# Mutating a nanobody against a DUF7344 domain protein

The starting design is a 125-residue nanobody modelled against a DUF7344 domain-containing protein from Natrialbaceae, with its framework and CDR3 lying along the target's N-terminal helical region.

Target sequence: MSERFIEYDTVLDLCRNRQRRIILAVLTNQQRSVPLNDLVEAVNKHDHHREDTAGSEDEISEIGLSLYHKHIPALEEASVIAYDEHRKLVEPTERFDELEPYLSTVLEADPELESPVEL

Starting nanobody: EVQLVESGGGLVQPGGSLRLSCAASGVTFNYYLMGWFRQAPGKGREFVATHTITRRSSRTNYADSVKGRFTISRDNAGNSVYLQMNSLRAEDTAVYYCLFLNIYPEDDSELFYYWGQGTQVTVSS

The two are predicted to dock like this:
């Protein structure tokens, strides 16, 4: 039962997905809680790999579904956020703060992620 | 299919030098981060140095504890990255691990990462 090596593996697993890297970068740059819809907009603004123009209703809806069904659950499973479903707020946890130095190392490596990522 | 093999570790006296190598196979070396991390007994894995190649630039980064003593480099034609460690100290004793990040995976732009098996560096008088 050794947990010392898992900080980078946890961070690397969370950072595998481009949209999740954008979400994590926003959380490192912001105050504690962030509305889910603000994260959807940040992903839409900063995800440069989409072929069509950003901002279509269908694209925003797909980003929202991915956040709610894929990214929020993955981040909660790693205990780096708490999601308040009633208020639709995403809050970084103490675990997020512990992992932040490791996150910064990995996020700085992303050539397509401009730092800092602002709302 | 992807393999990272570290080599170059060993026993050295304080003030000495070692050169670590990390050879990668099964990967495309166009755009990547490769780096060195280390782990002393009973401690967490610590960042040492990274080398990142992107479409626009290349970049190195170093932990404060090794700046001026360690230099990361790569083989321009090969799949290898190196860590030149000079002025070694007892606190540099650790297992050193190579990390590779594949920056442009083909599907959904996911990053894939791989760790090497580690190479032991021991600095003692």
């Amino acid at each position: 039962m050794s947990e010392r090596f898992i900080e980078y593996d946890t961070v690397l697993d969370l950072c595998r997905n481009r949209q999740r890297r954008i979400i994590l970068a926003v959380l490192t740059n912001q105050q504690r809680s962030v509305p889910l819809n603000d994260l959807v907009e940040a992903v839409n603004k900063h995800d440069h790999h989409r072929e069509d123009t950003a901002g279509s209703e269908d694209e925003i809806s797909e980003i929202g579904l991915s956040l709610y069904h894929k990214h929020i659950p993955a981040l909660e499973e790693a205990s780096v956020i708490a999601y308040d479903e009633h208020r639709k707020l995403v809050e970084p946890t103490e675990r997020f703060d512990e992992l932040e130095p490791y996150l910064s190392t990995v996020l700085e490596a992303d050539p397509e992620l401009e730092s800092p990522v602002e709302l | 299919e992807v393999q990272l093999v570290e080599s170059g570790g060993g026993l050295v006296q304080p003030g000495g030098s070692l050169r670590l190598s990390c050879a990668a196979s099964g990967v495309t070396f166009n755009y990547y981060l490769m780096g060195w991390f280390r782990q002393a007994p009973g401690k967490g894995r610590e960042f040492v140095a990274t080398h990142t190649i992107t479409r626009r630039s290349s970049r190195t980064n170093y932990a404060d504890s090794v700046k001026g003593r360690f230099t990361i480099s790569r083989d321009n034609a090969g799949n290898s990255v190196y860590l030149q460690m000079n002025s070694l100290r007892a606190e540099d004793t650790a297992v050193y691990y190579c990390l590779f990040l594949n920056i442009y995976p083909e599907d959904d732009s996911e990053l894939f990462y791989y760790w090497g098996q580690g190479t032991q560096v021991t600095v003692s008088s």

Numbering is sequential along each chain, not by an antibody scheme. Framework residues Phe37, Arg45, Phe47 and Trp115 meet target Phe5, Tyr8, Asp9, Leu12 and Thr105. In CDR3, Leu101 and Tyr113 cover target Leu12, while Glu110 and Leu111 engage target Arg16. Leu33 in CDR1 and Thr54 in CDR2 reach target Ala109 and Pro111, respectively.

Every structure and effect on binding here is computed, not measured. All mutations are in the nanobody, and each variant is made from, and compared with, the best design so far.

1. Phe112Lys: the predicted verdict is a loss. This CDR3 phenylalanine only grazes target Arg16, yet with lysine the complex cannot be modelled reliably. A positive charge beside the arginine may be unwelcome, or the ring may support the loop.

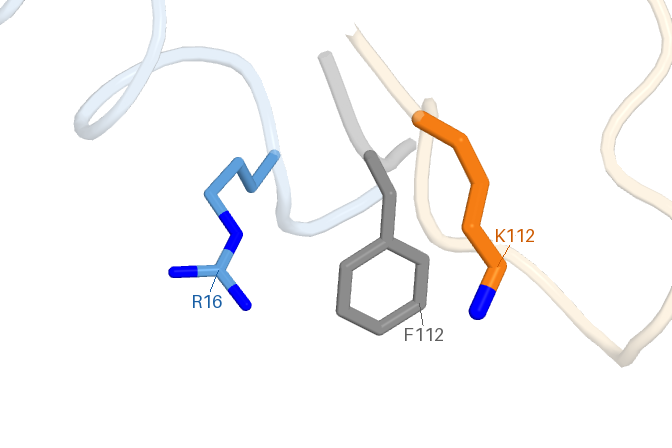
Phe112Lys beside target Arg16, with the old side chain gray, the new one orange and target residues blue. Each close-up shows one of several predicted models, with close polar atoms joined by dashes; the text counts only contacts that most of the models share.

2. Predicted affinity after Leu33Tyr + Glu110Asp is reduced. Leu33 rests against target Ala109 and Glu110 forms a salt bridge with target Arg16, but the variant has no trustworthy placement. Tyrosine adds bulk and aspartate shortens the acid's reach; either could be responsible.

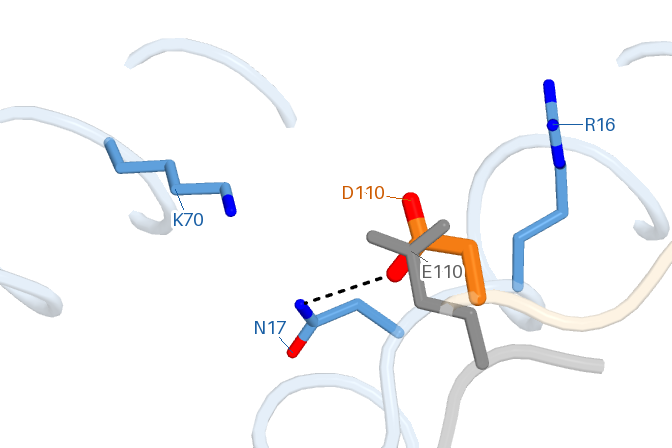
Glu110Asp with target Arg16, Asn17 and Lys70.

3. The Glu110Tyr variant is predicted to bind less tightly. Again no dependable complex emerges. Tyrosine cannot supply the charge that pairs with target Arg16, which suggests the acid is useful in this design.

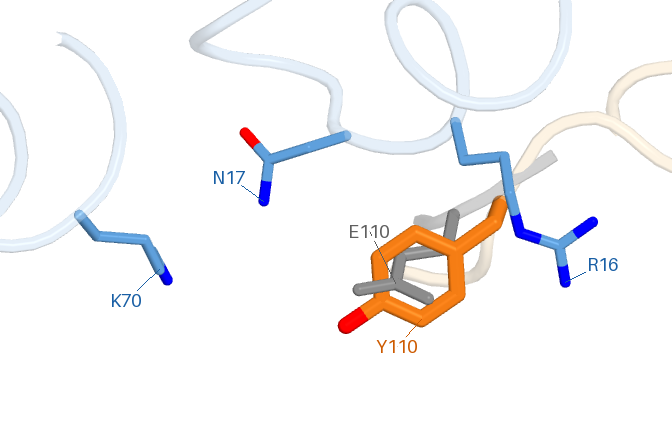
Glu110Tyr with target Arg16, Asn17 and Lys70.

4. For Ile103Val + Ser109Asp, the model expects binding to hold. Within CDR3, valine sits closer to target Ala109 and Pro111 than isoleucine does, while aspartate, like serine, only brushes target Arg16 and makes no salt bridge. The starting design stays.

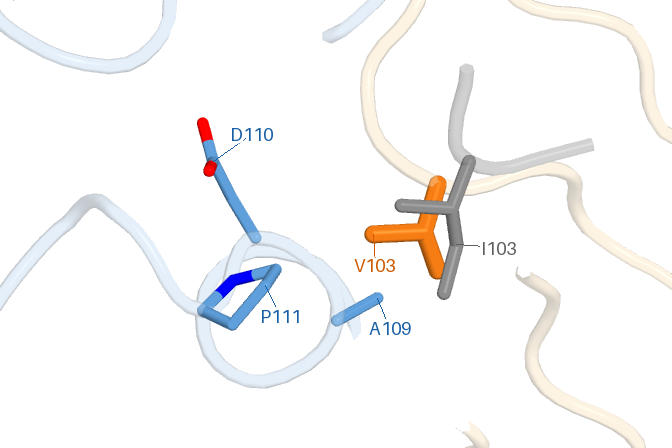
Ile103Val with target Ala109, Asp110 and Pro111.

5. With Leu101Lys, predicted binding gets worse. Leu101 makes a hydrophobic contact with target Leu12, and the lysine variant cannot be placed with confidence. Burying a charge against that leucine is probably costly.

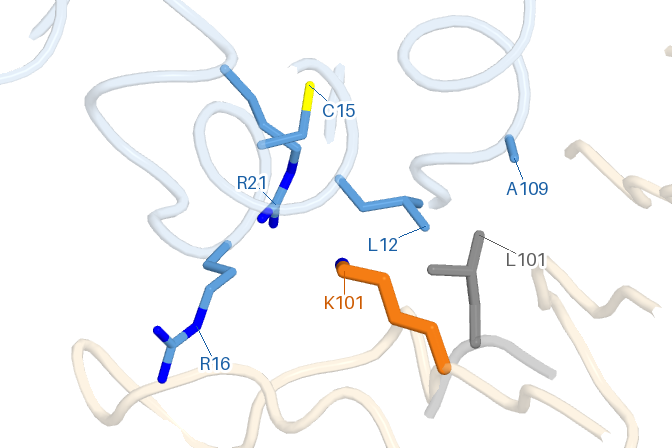
Leu101Lys with target Leu12, Cys15, Arg16, Arg21 and Ala109.

6. Ser109Gly + Leu111Met strengthens the predicted association, and both mutations are carried forward. Gly109 gains a backbone hydrogen bond to target Arg21. Met111 keeps leucine's backbone hydrogen bond with target Arg16 and now reaches target Leu12, Cys15 and Val106. Glycine's flexibility and methionine's unbranched chain may seat the loop better, but their contributions cannot be separated here.

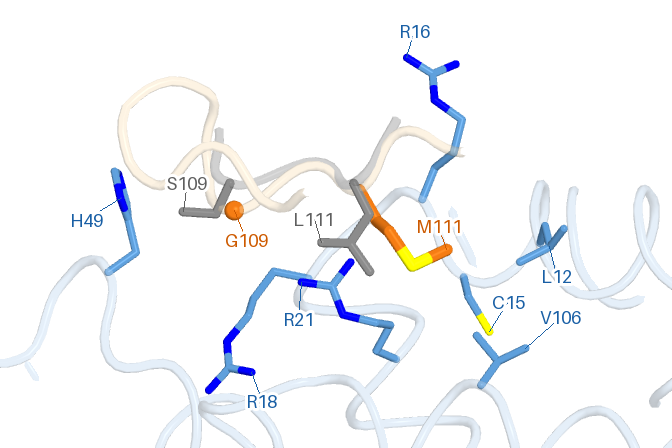
Leu111Met and Ser109Gly with target Leu12, Cys15, Arg16, Arg21 and Val106.

7. Ile53Tyr: the computed verdict is neutral. This CDR2 isoleucine skims target Pro111, and tyrosine finds no consistent partner. Framework Tyr97 also leaves target Phe5. Position 53 seems peripheral, and the mutation is not kept.

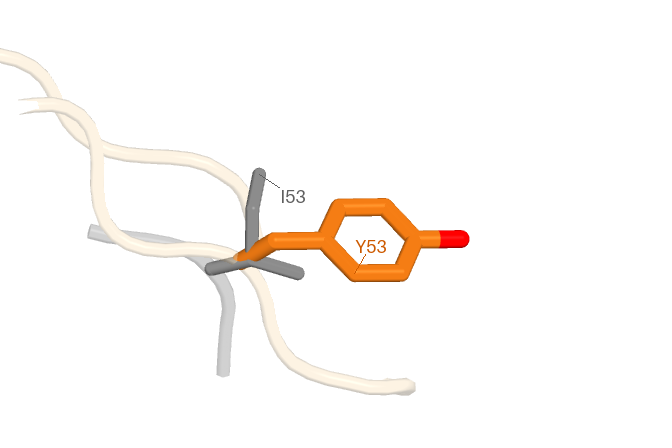
Ile53Tyr, with no target residue near enough to be drawn.

8. Predicted affinity after Arg55Glu is essentially unchanged. The CDR2 salt bridge to target Glu112 disappears, and glutamate makes no lasting contact. Elsewhere, Leu101 gains contact with target Leu12 and Phe37 leaves target Thr105. The bridge appears dispensable, though Arg55 stays for now.

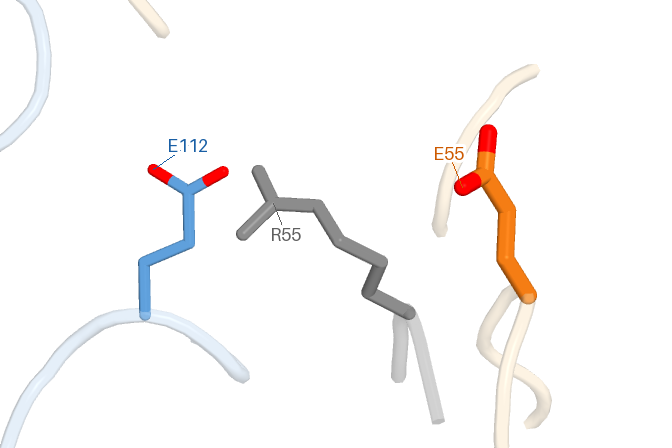
Arg55Glu with target Glu112.

9. The Tyr31Phe + Tyr113Met variant is predicted to bind less tightly. In CDR1, Phe31 lacks tyrosine's contact with target Pro111. Met113 touches target Leu12 and Arg16 but cannot hydrogen-bond to target Asp13 as Tyr113 does. The nanobody shifts, making some new contacts but losing framework ones with target Arg4, Phe5 and Thr105. Neither mutation can be blamed alone.

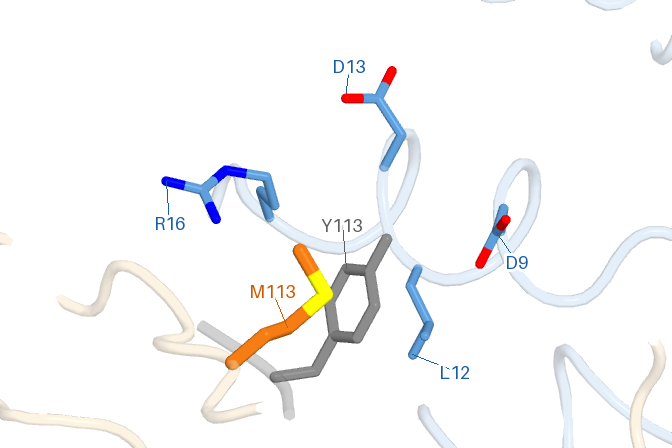
Tyr113Met with target Asp9, Leu12, Asp13 and Arg16.

10. For Thr52Val + Arg55Pro, the model expects binding to rise, and both are kept. In CDR2, position 52 moves its contact from target Ala109 to Glu108, while proline gives up the salt bridge to target Glu112 and lightly touches target Pro111. Arg59 now pairs with target Glu108, and Leu33 and Thr50 meet target Thr105. Together the mutations may settle CDR2 against this helix, outweighing losses that include the bridge from Glu110 to target Arg16.

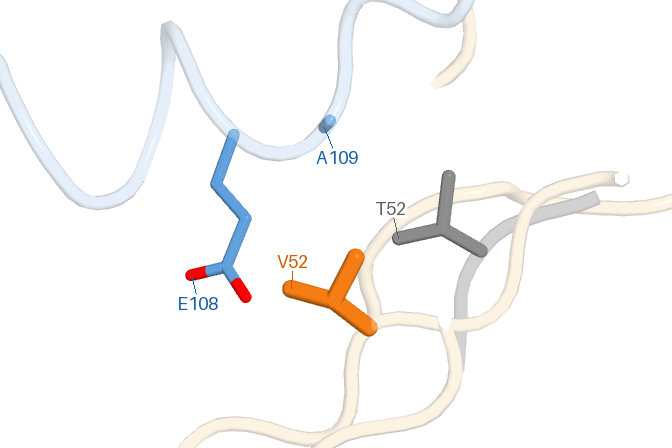
Thr52Val with target Glu108 and Ala109.

11. With Leu99Phe + Gly109Ser, predicted binding gets much worse. Leu99 in CDR3 lies against target Tyr8 and Gly109 bonds to target Arg21, but the variant yields no credible arrangement. Serine was compatible with the starting complex, so crowding by phenylalanine is plausible, though untested alone.

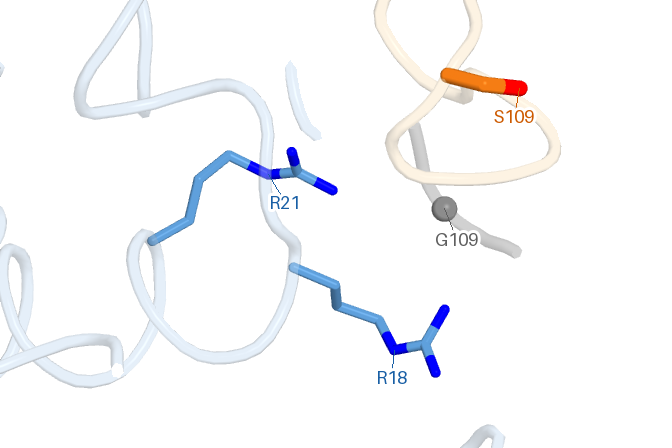
Gly109Ser with target Arg18 and Arg21, the variant laid onto the earlier design's pose.

12. Tyr113Pro strengthens the predicted association and joins the best design so far. Tyrosine's hydrogen bonds to target Asp13 and Arg16 go, and proline only grazes target Leu12. Meanwhile Leu33, Phe47 and Leu101 gain contacts with target Val106, Tyr8 and Leu12, respectively, as some others lapse. Proline's own contacts do not explain the gain; it may restrain CDR3 in a useful shape.

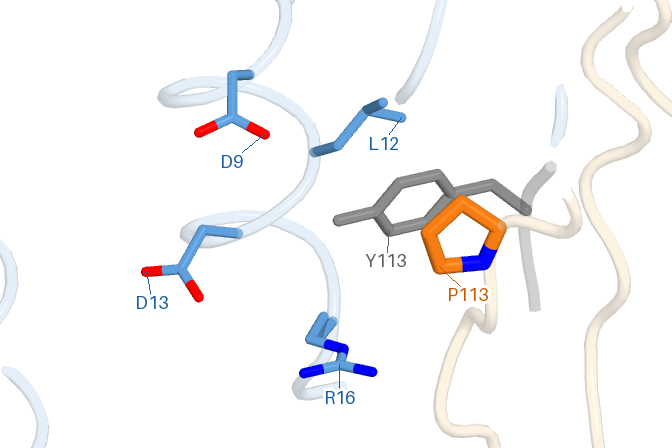
Tyr113Pro with target Asp9, Leu12, Asp13 and Arg16.

13. Met111Leu + Pro113Tyr: the predicted verdict is neutral. Leucine keeps the backbone bond with target Arg16 but loses methionine's reach to target Arg21, Val106 and Asp110. Tyrosine recovers its hydrogen bond to target Asp13. These changes may offset each other, suggesting that the two positions depend on context. Met111 and Pro113 stay.

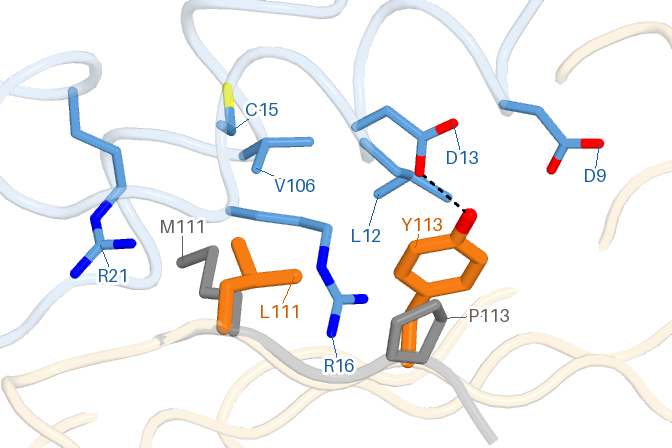
Met111Leu and Pro113Tyr with target Leu12, Asp13, Cys15, Arg16, Arg21 and Val106.

14. Predicted affinity after Ser57Val is about the same. This CDR2 serine hydrogen-bonds to target Glu108, which valine only brushes, while Phe47 picks up target Tyr102. The hydrogen bond seems expendable, but nothing is gained and serine remains.

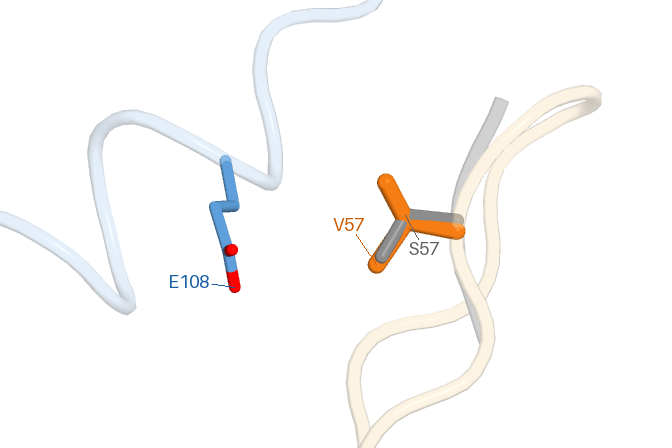
Ser57Val with target Glu108.

15. The Ile103Val + Pro113Tyr variant is predicted to bind less tightly. Position 103 trades target Asp110 for Pro111, and Tyr113 regains target Asp13. Trp115 returns to target Tyr8 and Asp9, but the Leu33, Phe47 and Leu101 contacts that arrived with proline vanish. Losing proline is a plausible cause, although each mutation has also appeared in a neutral pair.

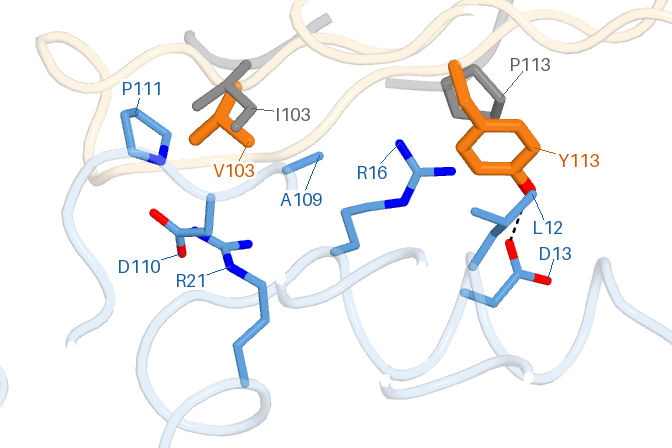
Ile103Val and Pro113Tyr with target Leu12, Asp13, Arg16, Ala109, Asp110 and Pro111.

16. For Tyr32Met + Gly109Glu, the model expects binding to fall sharply. In CDR1, methionine preserves tyrosine's contacts with target Ala109 and Pro111. Glu109 keeps the backbone bond to target Arg21 and adds a salt bridge to target Arg18, while Leu33 loses target Val106. These contacts hardly account for so large a drop, and either mutation could contribute.

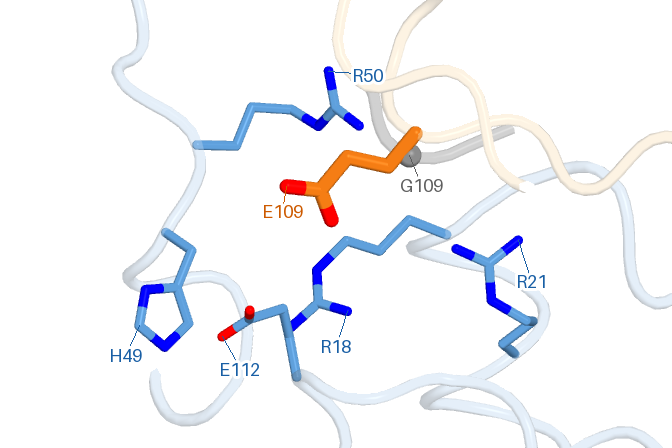
Gly109Glu with target Arg18, Arg21 and His49.

17. With Tyr32Asn, predicted binding gets much worse. Asparagine no longer holds target Ala109 and Pro111, and Leu33, Thr54 and Ser57 lose contacts with target Val106, Ala109 and Glu108. The broad aromatic ring probably anchors this side of the interface, a role that methionine may also have failed to fill.

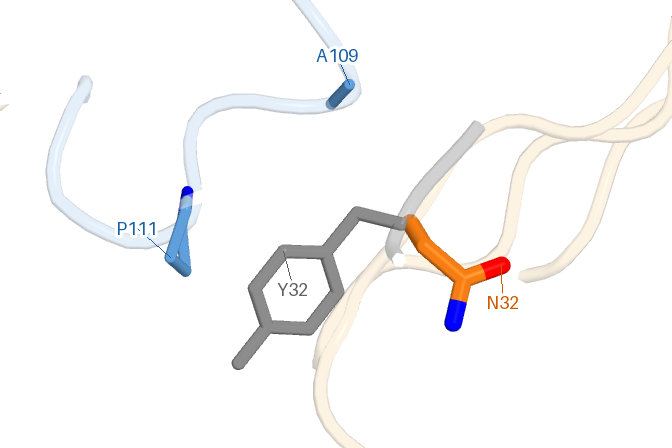
Tyr32Asn with target Ala109 and Pro111.

18. Gly109Tyr weakens the predicted association. Tyrosine retains the backbone bond to target Arg21, leans on target Arg18 and His49, and hydrogen-bonds to the histidine. The extra contacts do not explain a loss; the loop may prefer glycine's backbone freedom. Gly109 stays.

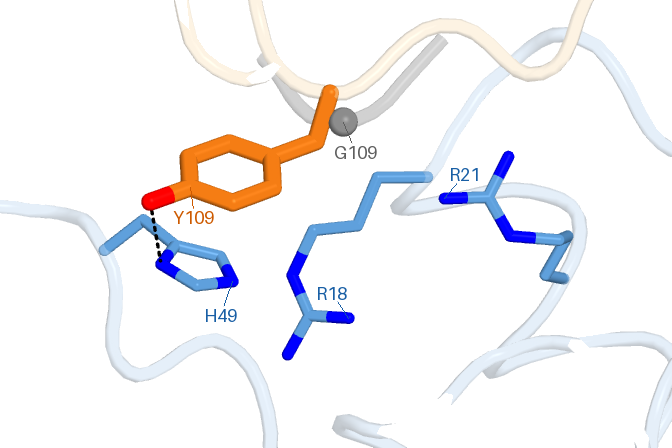
Gly109Tyr with target Arg18, Arg21 and His49.

The best design overall is variant 12, carrying Thr52Val + Arg55Pro + Ser109Gly + Leu111Met + Tyr113Pro. It is predicted to bind far better than the start, with moderate confidence in the modelled interface.

Final sequence: EVQLVESGGGLVQPGGSLRLSCAASGVTFNYYLMGWFRQAPGKGREFVATHVITPRSSRTNYADSVKGRFTISRDNAGNSVYLQMNSLRAEDTAVYYCLFLNIYPEDDGEMFPYWGQGTQVTVSS

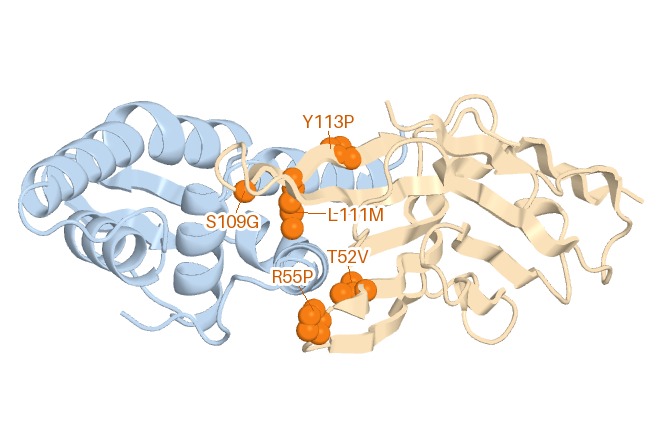
The final complex, with the target pale blue, the nanobody pale orange and side chains that differ from the start as orange spheres.

For this target, the predictions favor nonpolar cover over two helical stretches. On the first, nanobody Phe37 and Phe47 meet target Tyr8, and Leu101 meets target Leu12. On the second, Leu33 covers target Thr105, Val106 and Ala109, beside an aromatic Tyr32 against target Ala109 and Pro111. In CDR2 they favor Val52 together with Pro55, with Arg59 paired to target Glu108.

In CDR3, they favor glycine at 109, bonding through its backbone to target Arg21, and a hydrophobic residue at 111, bonding through its backbone to target Arg16. Phenylalanine suits 112, and proline suits 113, at least alongside Met111. Positions 53 and 57 look more forgiving.

The predictions disfavor lysine at 101 or 112, a small polar residue at 32, and tyrosine at 109 or, in the starting design, at 110. Extra salt bridges and side-chain hydrogen bonds around the edge are no dependable route to tighter predicted binding.